The target is a YbjN domain-containing protein from Streptosporangiales, and the sequence used here may be one domain of it. Its binding site spans a set of strands, neighbouring helices and several loops, mixing aromatic and aliphatic side chains with charged ones.

Target sequence: MSAAADVVEAALKSAEVDYEQPRPGAFLARLPGQHKLATMTWLIVGDRVLHIEAFFCRQPDENHAEFYRWLLTRNGSMYGVRFALDSVGDVYLVGRLPLAAVSEEEIDRLLGCVLTYSDESFDKALELGFASSIRREWDWRVKRGESLANLRAFARFADPENR

Starting minibinder, 64 residues: NIFEYIKDYYEEMGLEIEYLPLFEIIAKYFKNKGFSDEEIKEIIWEYSFPSPKELKKLLKNIFQ

A model of the two together, with the target as the first chain:
């Protein structure tokens, strides 16, 4: 266990973040949001950097150009982390912090950024990239008499009365 | 029953087959934590946005 790993764990404990450490120096944190229920965030101590990687959403179903353009536009105003794609097109928030810059304060700041950017971007990203799926979900829930509570943010484009 | 809901959901939404056993494990996890079936339905929707690859990783490291 490196000194940086001890600092990461202390930061997670001080912030009262729910986390696991499946391997020495690899932390998996659950950041609860209001729009995105959970942002699952890896903090992995490497040889020269602390890697931060938070899953955002799978490859969009549609509207790829506008979806990616919007994420890239968001990146320009973000601190310490950025939206990126993996090799199969899944969307993450990623960051790298030199080990010399690892402190409880900086980790707490980066965790706050990951949560804020993820949670604030979720509904718009889903509207851009998953609109058809959300409309199908809305219609199916109505047909079955299921709750629409967690779809209310999408009513503007998903509720047939608004279209 | 939540497991019948999951099967109907997966089929209706046209999701990849790999989601089905993953949703079942997730639902069992939250059911054991005392979540209602209504809460689990909302959770399943949220977990349709991770890919099967990501859900498998979460299963390996969190969901038992």
């Amino acid at each position: 266990m490196s000194a940086a790993a001890d600092v990461v764990e202390a930061a997670l404990k001080s912030a009262e973040v729910d986390y696991e450490q499946p391997r020495p120096g690899a932390f998996l944190a659950r950041l609860p949001g209001q729009h995105k229920l959970a942002t699952m965030t890896w903090l992995i101590v490497g040889d020269r950097v602390l890697h931060i990687e938070a899953f955002f959403c799978r490859q969009p179903d549609e509207n790829h150009a506008e979806f990616y353009r919007w994420l890239l536009t968001r990146n320009g105003s973000m601190y310490g982390v950025r939206f990126a794609l993996d090799s199969v097109g899944d969307v993450y928030l990623v960051g790298r912090l030199p080990l010399a810059a690892v402190s409880e304060e900086e980790i707490d700041r980066l965790l706050g950024c990951v949560l804020t950017y993820s949670d604030e971007s979720f509904d718009k990203a889903l509207e851009l990239g998953f609109a058809s799926s959300i409309r199908r979900e809305w219609d199916w829930r109505v047909k079955r008499g299921e709750s629409l509570a967690n779809l209310r943010a999408f009513a503007r484009f998903a509720d047939p009365e608004n279209r | 029953n939540i497991f019948e809901y999951i099967k109907d959901y997966y089929e209706e939404m046209g999701l990849e087959i790999e989601y089905l056993p993953l949703f079942e494990i997730i639902a069992k996890y939250f059911k054991n934590k005392g979540f209602s079936d209504e809460e689990i339905k909302e959770i399943i929707w949220e977990y349709s946005f991770p890919s099967p690859k990501e859900l498998k990783k979460l299963l390996k490291n969190i969901f038992q």

The structures and binding outcomes described here are all predictions, with no experimental measurements behind them. Target residues are labelled as such, and all other residues belong to the binder.

At the start, binder helices 1 and 3 lie mainly against the target's helices and loops, while helix 4 covers its strands. Each design is compared with the reference, the best design so far, which is initially the starting sequence.

## Design 1: I17->K

I17->K leaves the binder's predicted hold on the target tighter. Neither side chain at this helix 2 position keeps in contact with the target, so the effect may be indirect. Elsewhere, W45 gains a hydrogen bond to target E137, and M13 trades target W140 for target S133. K17 is carried forward.

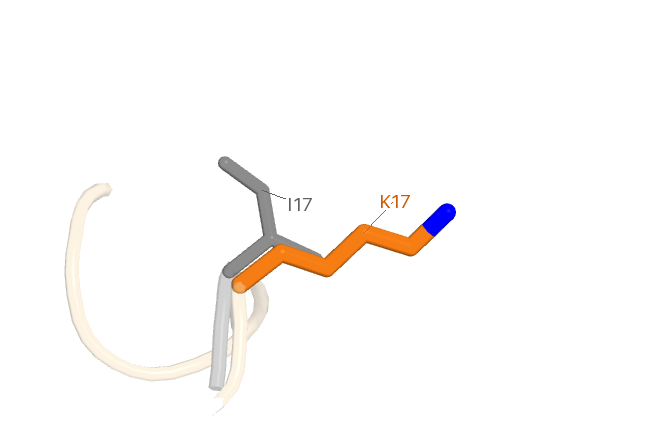
I17->K, with no target residue close enough to draw; close-ups show the old side chain in gray, the new in orange and target residues in blue. These views use one predicted model apiece and draw its polar contacts as dashes; the text follows the consensus of the predictions, so the two can differ.

## Design 2: L58->I

With L58->I, the modelled complex seems much more loosely bound. Both side chains rest on target M40 from helix 4, so the contacts do not explain the loss. Isoleucine branches nearer the backbone and may suit the helix less well. L58 stays.

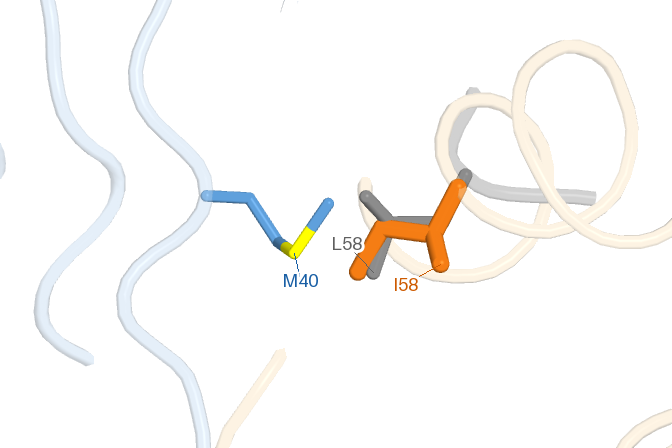
L58->I beside target M40.

## Design 3: D8->F

On trying D8->F, predicted binding drops sharply. D8 in helix 1 forms a salt bridge with target R144, whereas phenylalanine only grazes target W140 and R144. The mutation appears to give up a charge pair for little packing in return, and W45 also loses its hydrogen bond. D8 stays.

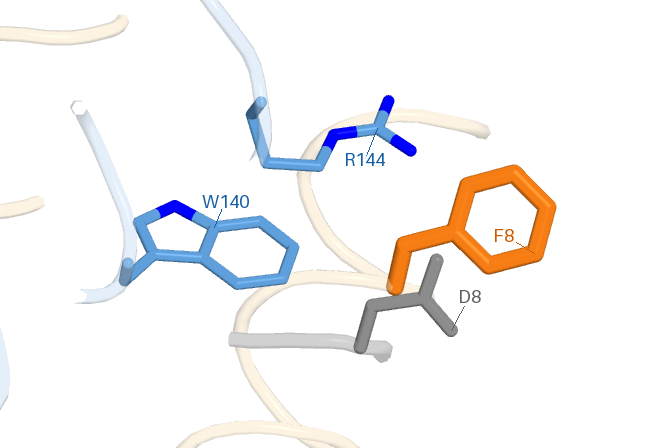
D8->F with target W140 and R144.

## Design 4: S51->N

For the S51->N variant, we'd expect much weaker binding than the reference's. This loop position still hydrogen-bonds to target D90, but K53 loses its salt bridge with target D86, and W45 its hydrogen bond. The longer side chain may disturb the fit around it, and serine is retained.

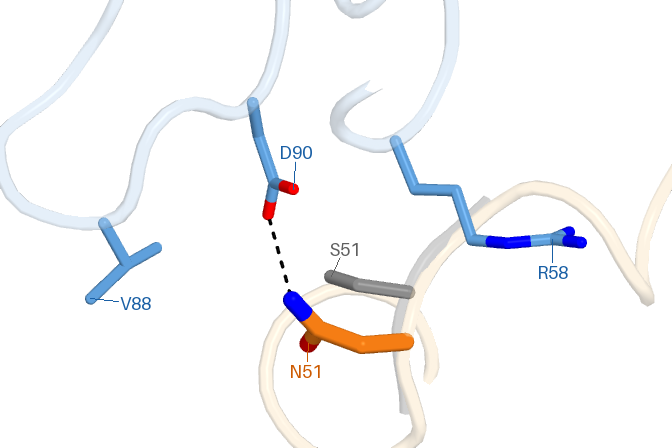
S51->N with target R58, V88 and D90.

## Design 5: E54->Y

E54->Y leaves the computed hold far looser. In helix 4, tyrosine keeps glutamate's contact with target F55 and adds target Y92, while E12 gains a salt bridge with target R136. These added contacts do not account for the result. The reference stands.

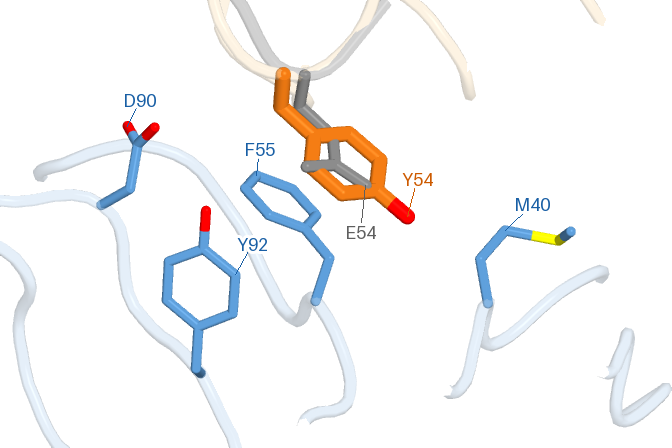
E54->Y among target M40, F55, D90 and Y92.

## Design 6: E46->P

With E46->P, the predicted complex seems more loosely bound. E46 in helix 3 lies against target L37 and hydrogen-bonds to its backbone, while proline merely brushes target R58. The binder shifts, and S48 and F49 lose their backbone hydrogen bonds to target R58. Proline lacks a backbone NH and may distort the helix. E46 stays.

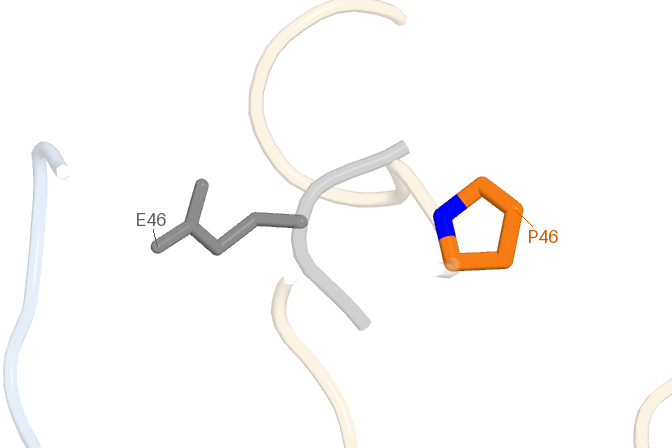
E46->P with the old binder laid onto the new pose and no target residue close enough to draw.

## Design 7: E54->K

After E54->K, modelled binding falls steeply. Glutamate sits against target F55, but the lysine variant cannot be placed reliably on the target, so its contacts offer no explanation. The charge reversal is discarded.

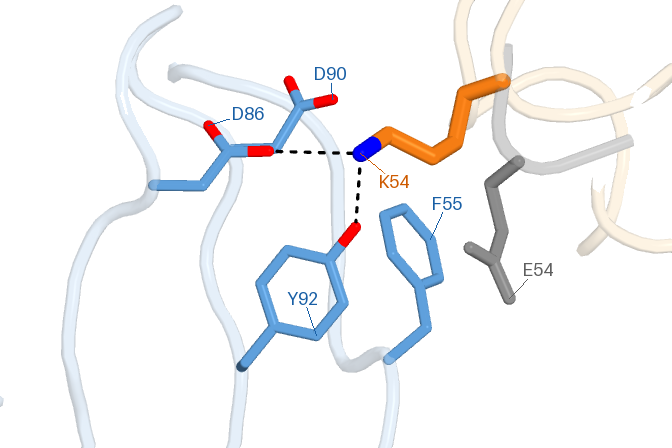
E54->K with target F55, D86, D90 and Y92.

## Design 8: F49->M

We'd expect the F49->M variant to bind far more weakly than the reference. At the end of helix 3, methionine preserves the backbone hydrogen bond with target R58 and the packing against target L126 and F130, but loses target F122. A rigid ring probably fills this hydrophobic patch better than a flexible chain. F49 stays.

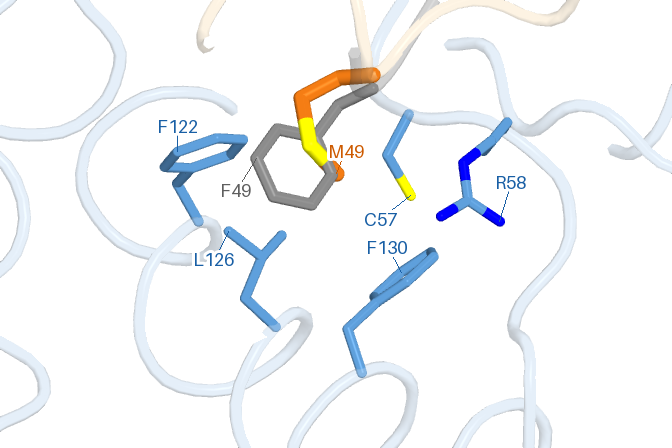
F49->M with target C57, R58, F122, L126 and F130.

## Design 9: Y19->M

Y19->M makes the predicted hold much looser. Tyrosine in helix 2 only skims target R58, and methionine has no lasting target contact. The salt bridge between K53 and target D86 also disappears. Y19 may support the binder's own shape, since so light a contact hardly explains the loss. It is retained.

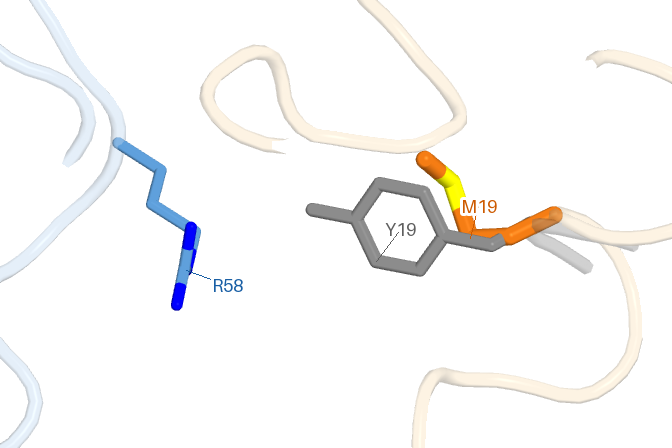
Y19->M near target R58.

## Design 10: W45->F

With W45->F, the modelled complex seems more tightly bound. The smaller ring in helix 3 still meets target E137, L151 and F154, though it gives up target L126 and the hydrogen bond to target E137. Phenylalanine may fit more comfortably here, and that bond appears dispensable. F45 joins K17 in the reference.

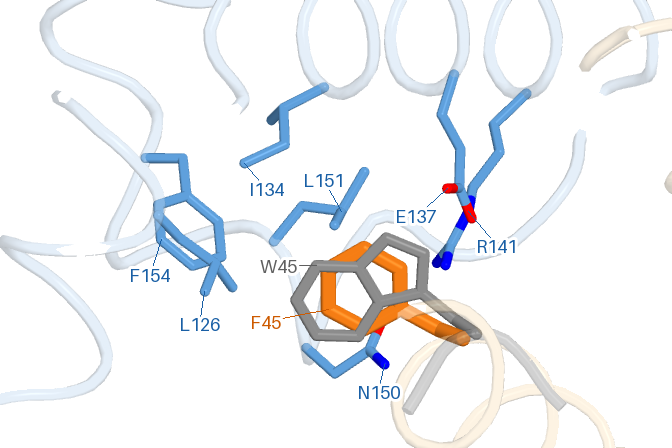
W45->F among target L126, E137, L151, F154 and their neighbours.

## Design 11: E12->L and S51->N

When E12->L and S51->N are tried together, predicted binding drops sharply. L12 in helix 1 lies against target W140 as glutamate does, but N51 loses the hydrogen bond to target D90 and the binder shifts. Design 4 makes S51->N the likelier cause, although the effect of L12 alone is unknown. Neither mutation is kept.

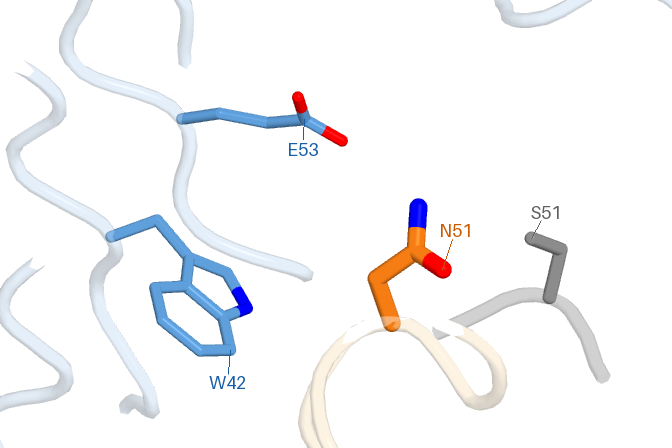
S51->N near target W42 and E53, with the old binder laid onto the new pose.

## Design 12: E38->L and P50->A

For the variant with E38->L and P50->A, we'd expect stronger binding than the reference's. L38 in helix 3 removes a negative charge near target E146 and lightly touches target S147. In the loop, A50 keeps proline's contact with target F55. E46 gains a hydrogen bond to the backbone of target A38, and F49 trades target F122 for target I134. Reduced repulsion or a freer loop could help, and this design alone cannot separate them. Both mutations are carried forward.

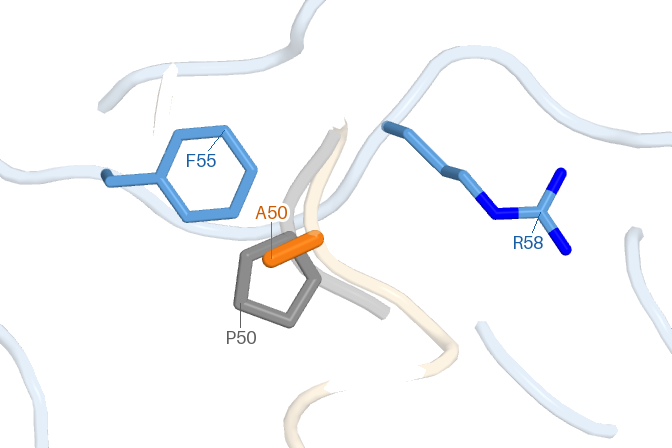
P50->A with target F55 and R58.

## Design 13: Y5->N and L58->E

Y5->N with L58->E leaves the computed hold looser. In helix 1, N5 replaces tyrosine's packing against target W140 and E146 with a hydrogen bond to the latter. E58 still meets target M40, but brings a charge to a nonpolar partner. Either change could be costly, and neither is kept.

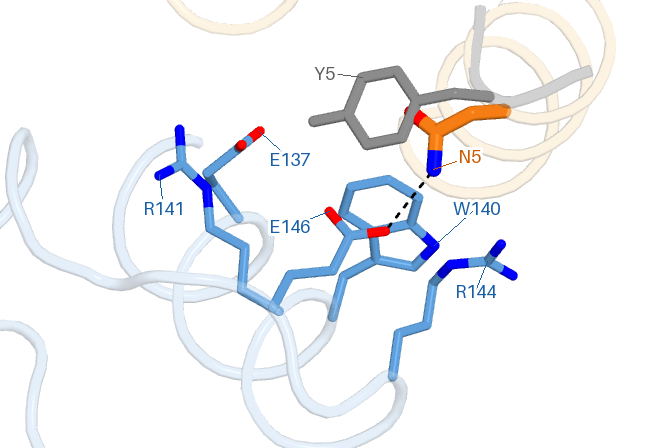
Y5->N with target E137, W140, R141, R144 and E146.

## Design 14: S48->Q

With S48->Q, the predicted complex seems about as tightly bound as before. Glutamine in helix 3 keeps the backbone hydrogen bond to target R58 and adds bonds to target S133 and E137. These may only repay the cost of taking polar groups out of water. The reference keeps S48.

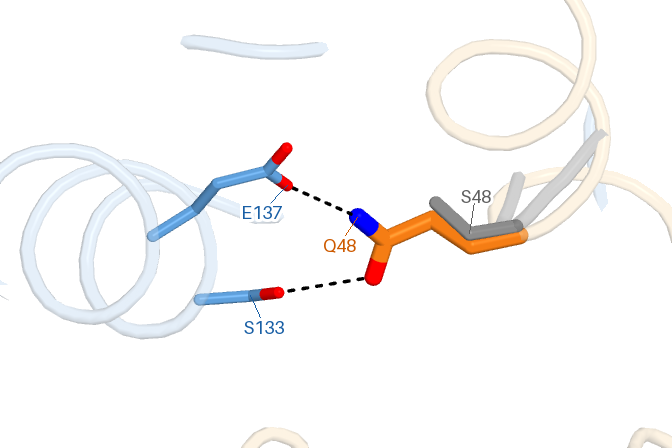
S48->Q with target S133 and E137.

## Design 15: N61->Y

On trying N61->Y, modelled binding holds roughly steady. Both side chains in helix 4 lie against target P22 and W42, and I62 gains a contact with target M40. The position seems to tolerate a ring without benefiting from it. N61 stays.

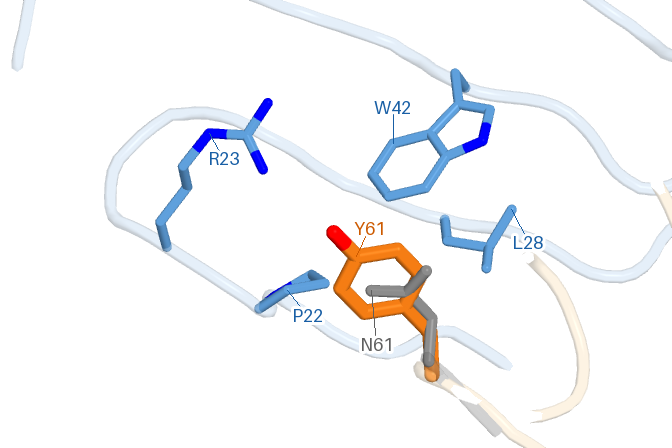
N61->Y with target P22, R23, L28 and W42.

## Design 16: E54->Q

We'd expect the E54->Q variant to bind more weakly than the reference. Glutamine keeps target F55, adds target D90 and Y92, and hydrogen-bonds to the backbone of target C57, R58 and V91. However, A50 loses target F55 and K57 loses target W42. Tyrosine, lysine and glutamine all fare worse, suggesting that the negative charge matters, though the contacts do not show why. E54 stays.

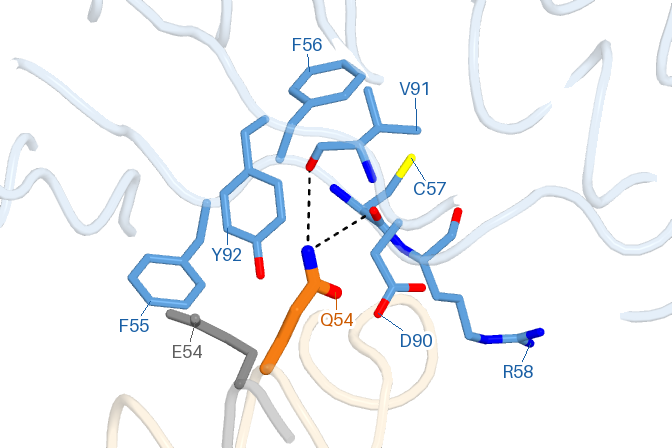
E54->Q among target F55, C57, R58, D90, V91 and Y92.

## Design 17: L38->E

L38->E leaves the predicted hold about as it was. Restoring glutamate exchanges a faint contact with target S147 for a like charge near target E146, at no evident cost. This points to P50->A as the source of the gain in design 12. The reference keeps L38.

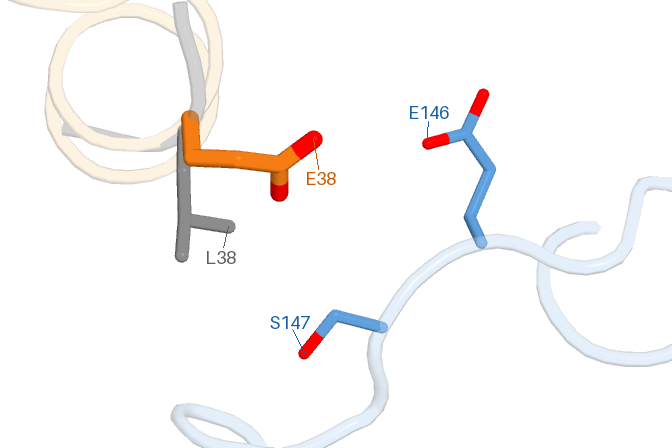
L38->E with target E146 and S147.

## What this target wants

The best design overall is design 12, which carries I17->K, E38->L, W45->F and P50->A and is predicted to bind far better than the start.

Final sequence: NIFEYIKDYYEEMGLEKEYLPLFEIIAKYFKNKGFSDLEIKEIIFEYSFASPKELKKLLKNIFQ

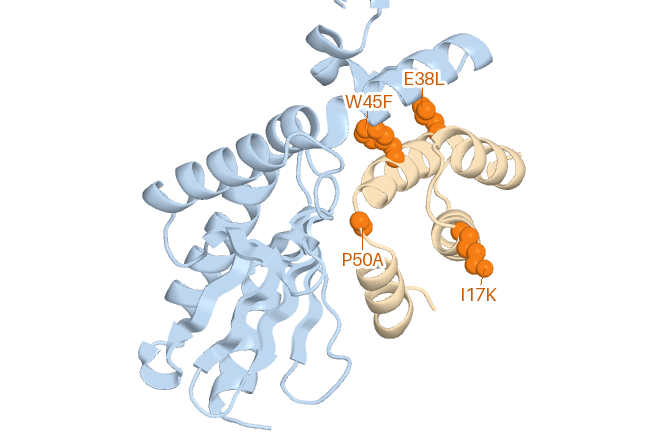
The whole final complex, with the target pale blue, the binder pale orange and side chains that differ from the start as orange spheres.

Against the target's helices, the predictions favor phenylalanine at binder positions 45 and 49, facing target L151 and F154 and target L126 and F130, respectively. They also favor an acidic D8 opposite target R144. Y5, Y9 and M13 pack around target E137 and W140, though none is tested alone.

Along the strands and loops, they favor E46 bonding to the target backbone, alanine at 50, a small hydroxyl at 51 for target D90, glutamate at 54 and leucine at 58 against target M40. In helix 2, K17 and Y19 are preferred despite little or no direct contact. Positions 38, 48 and 61 tolerate the alternatives tried.

The predictions argue against proline at 46, phenylalanine at 8, methionine at 19 or 49, asparagine at 51, isoleucine at 58 and every replacement tried at 54. They also caution against choosing a mutation simply because it adds contacts.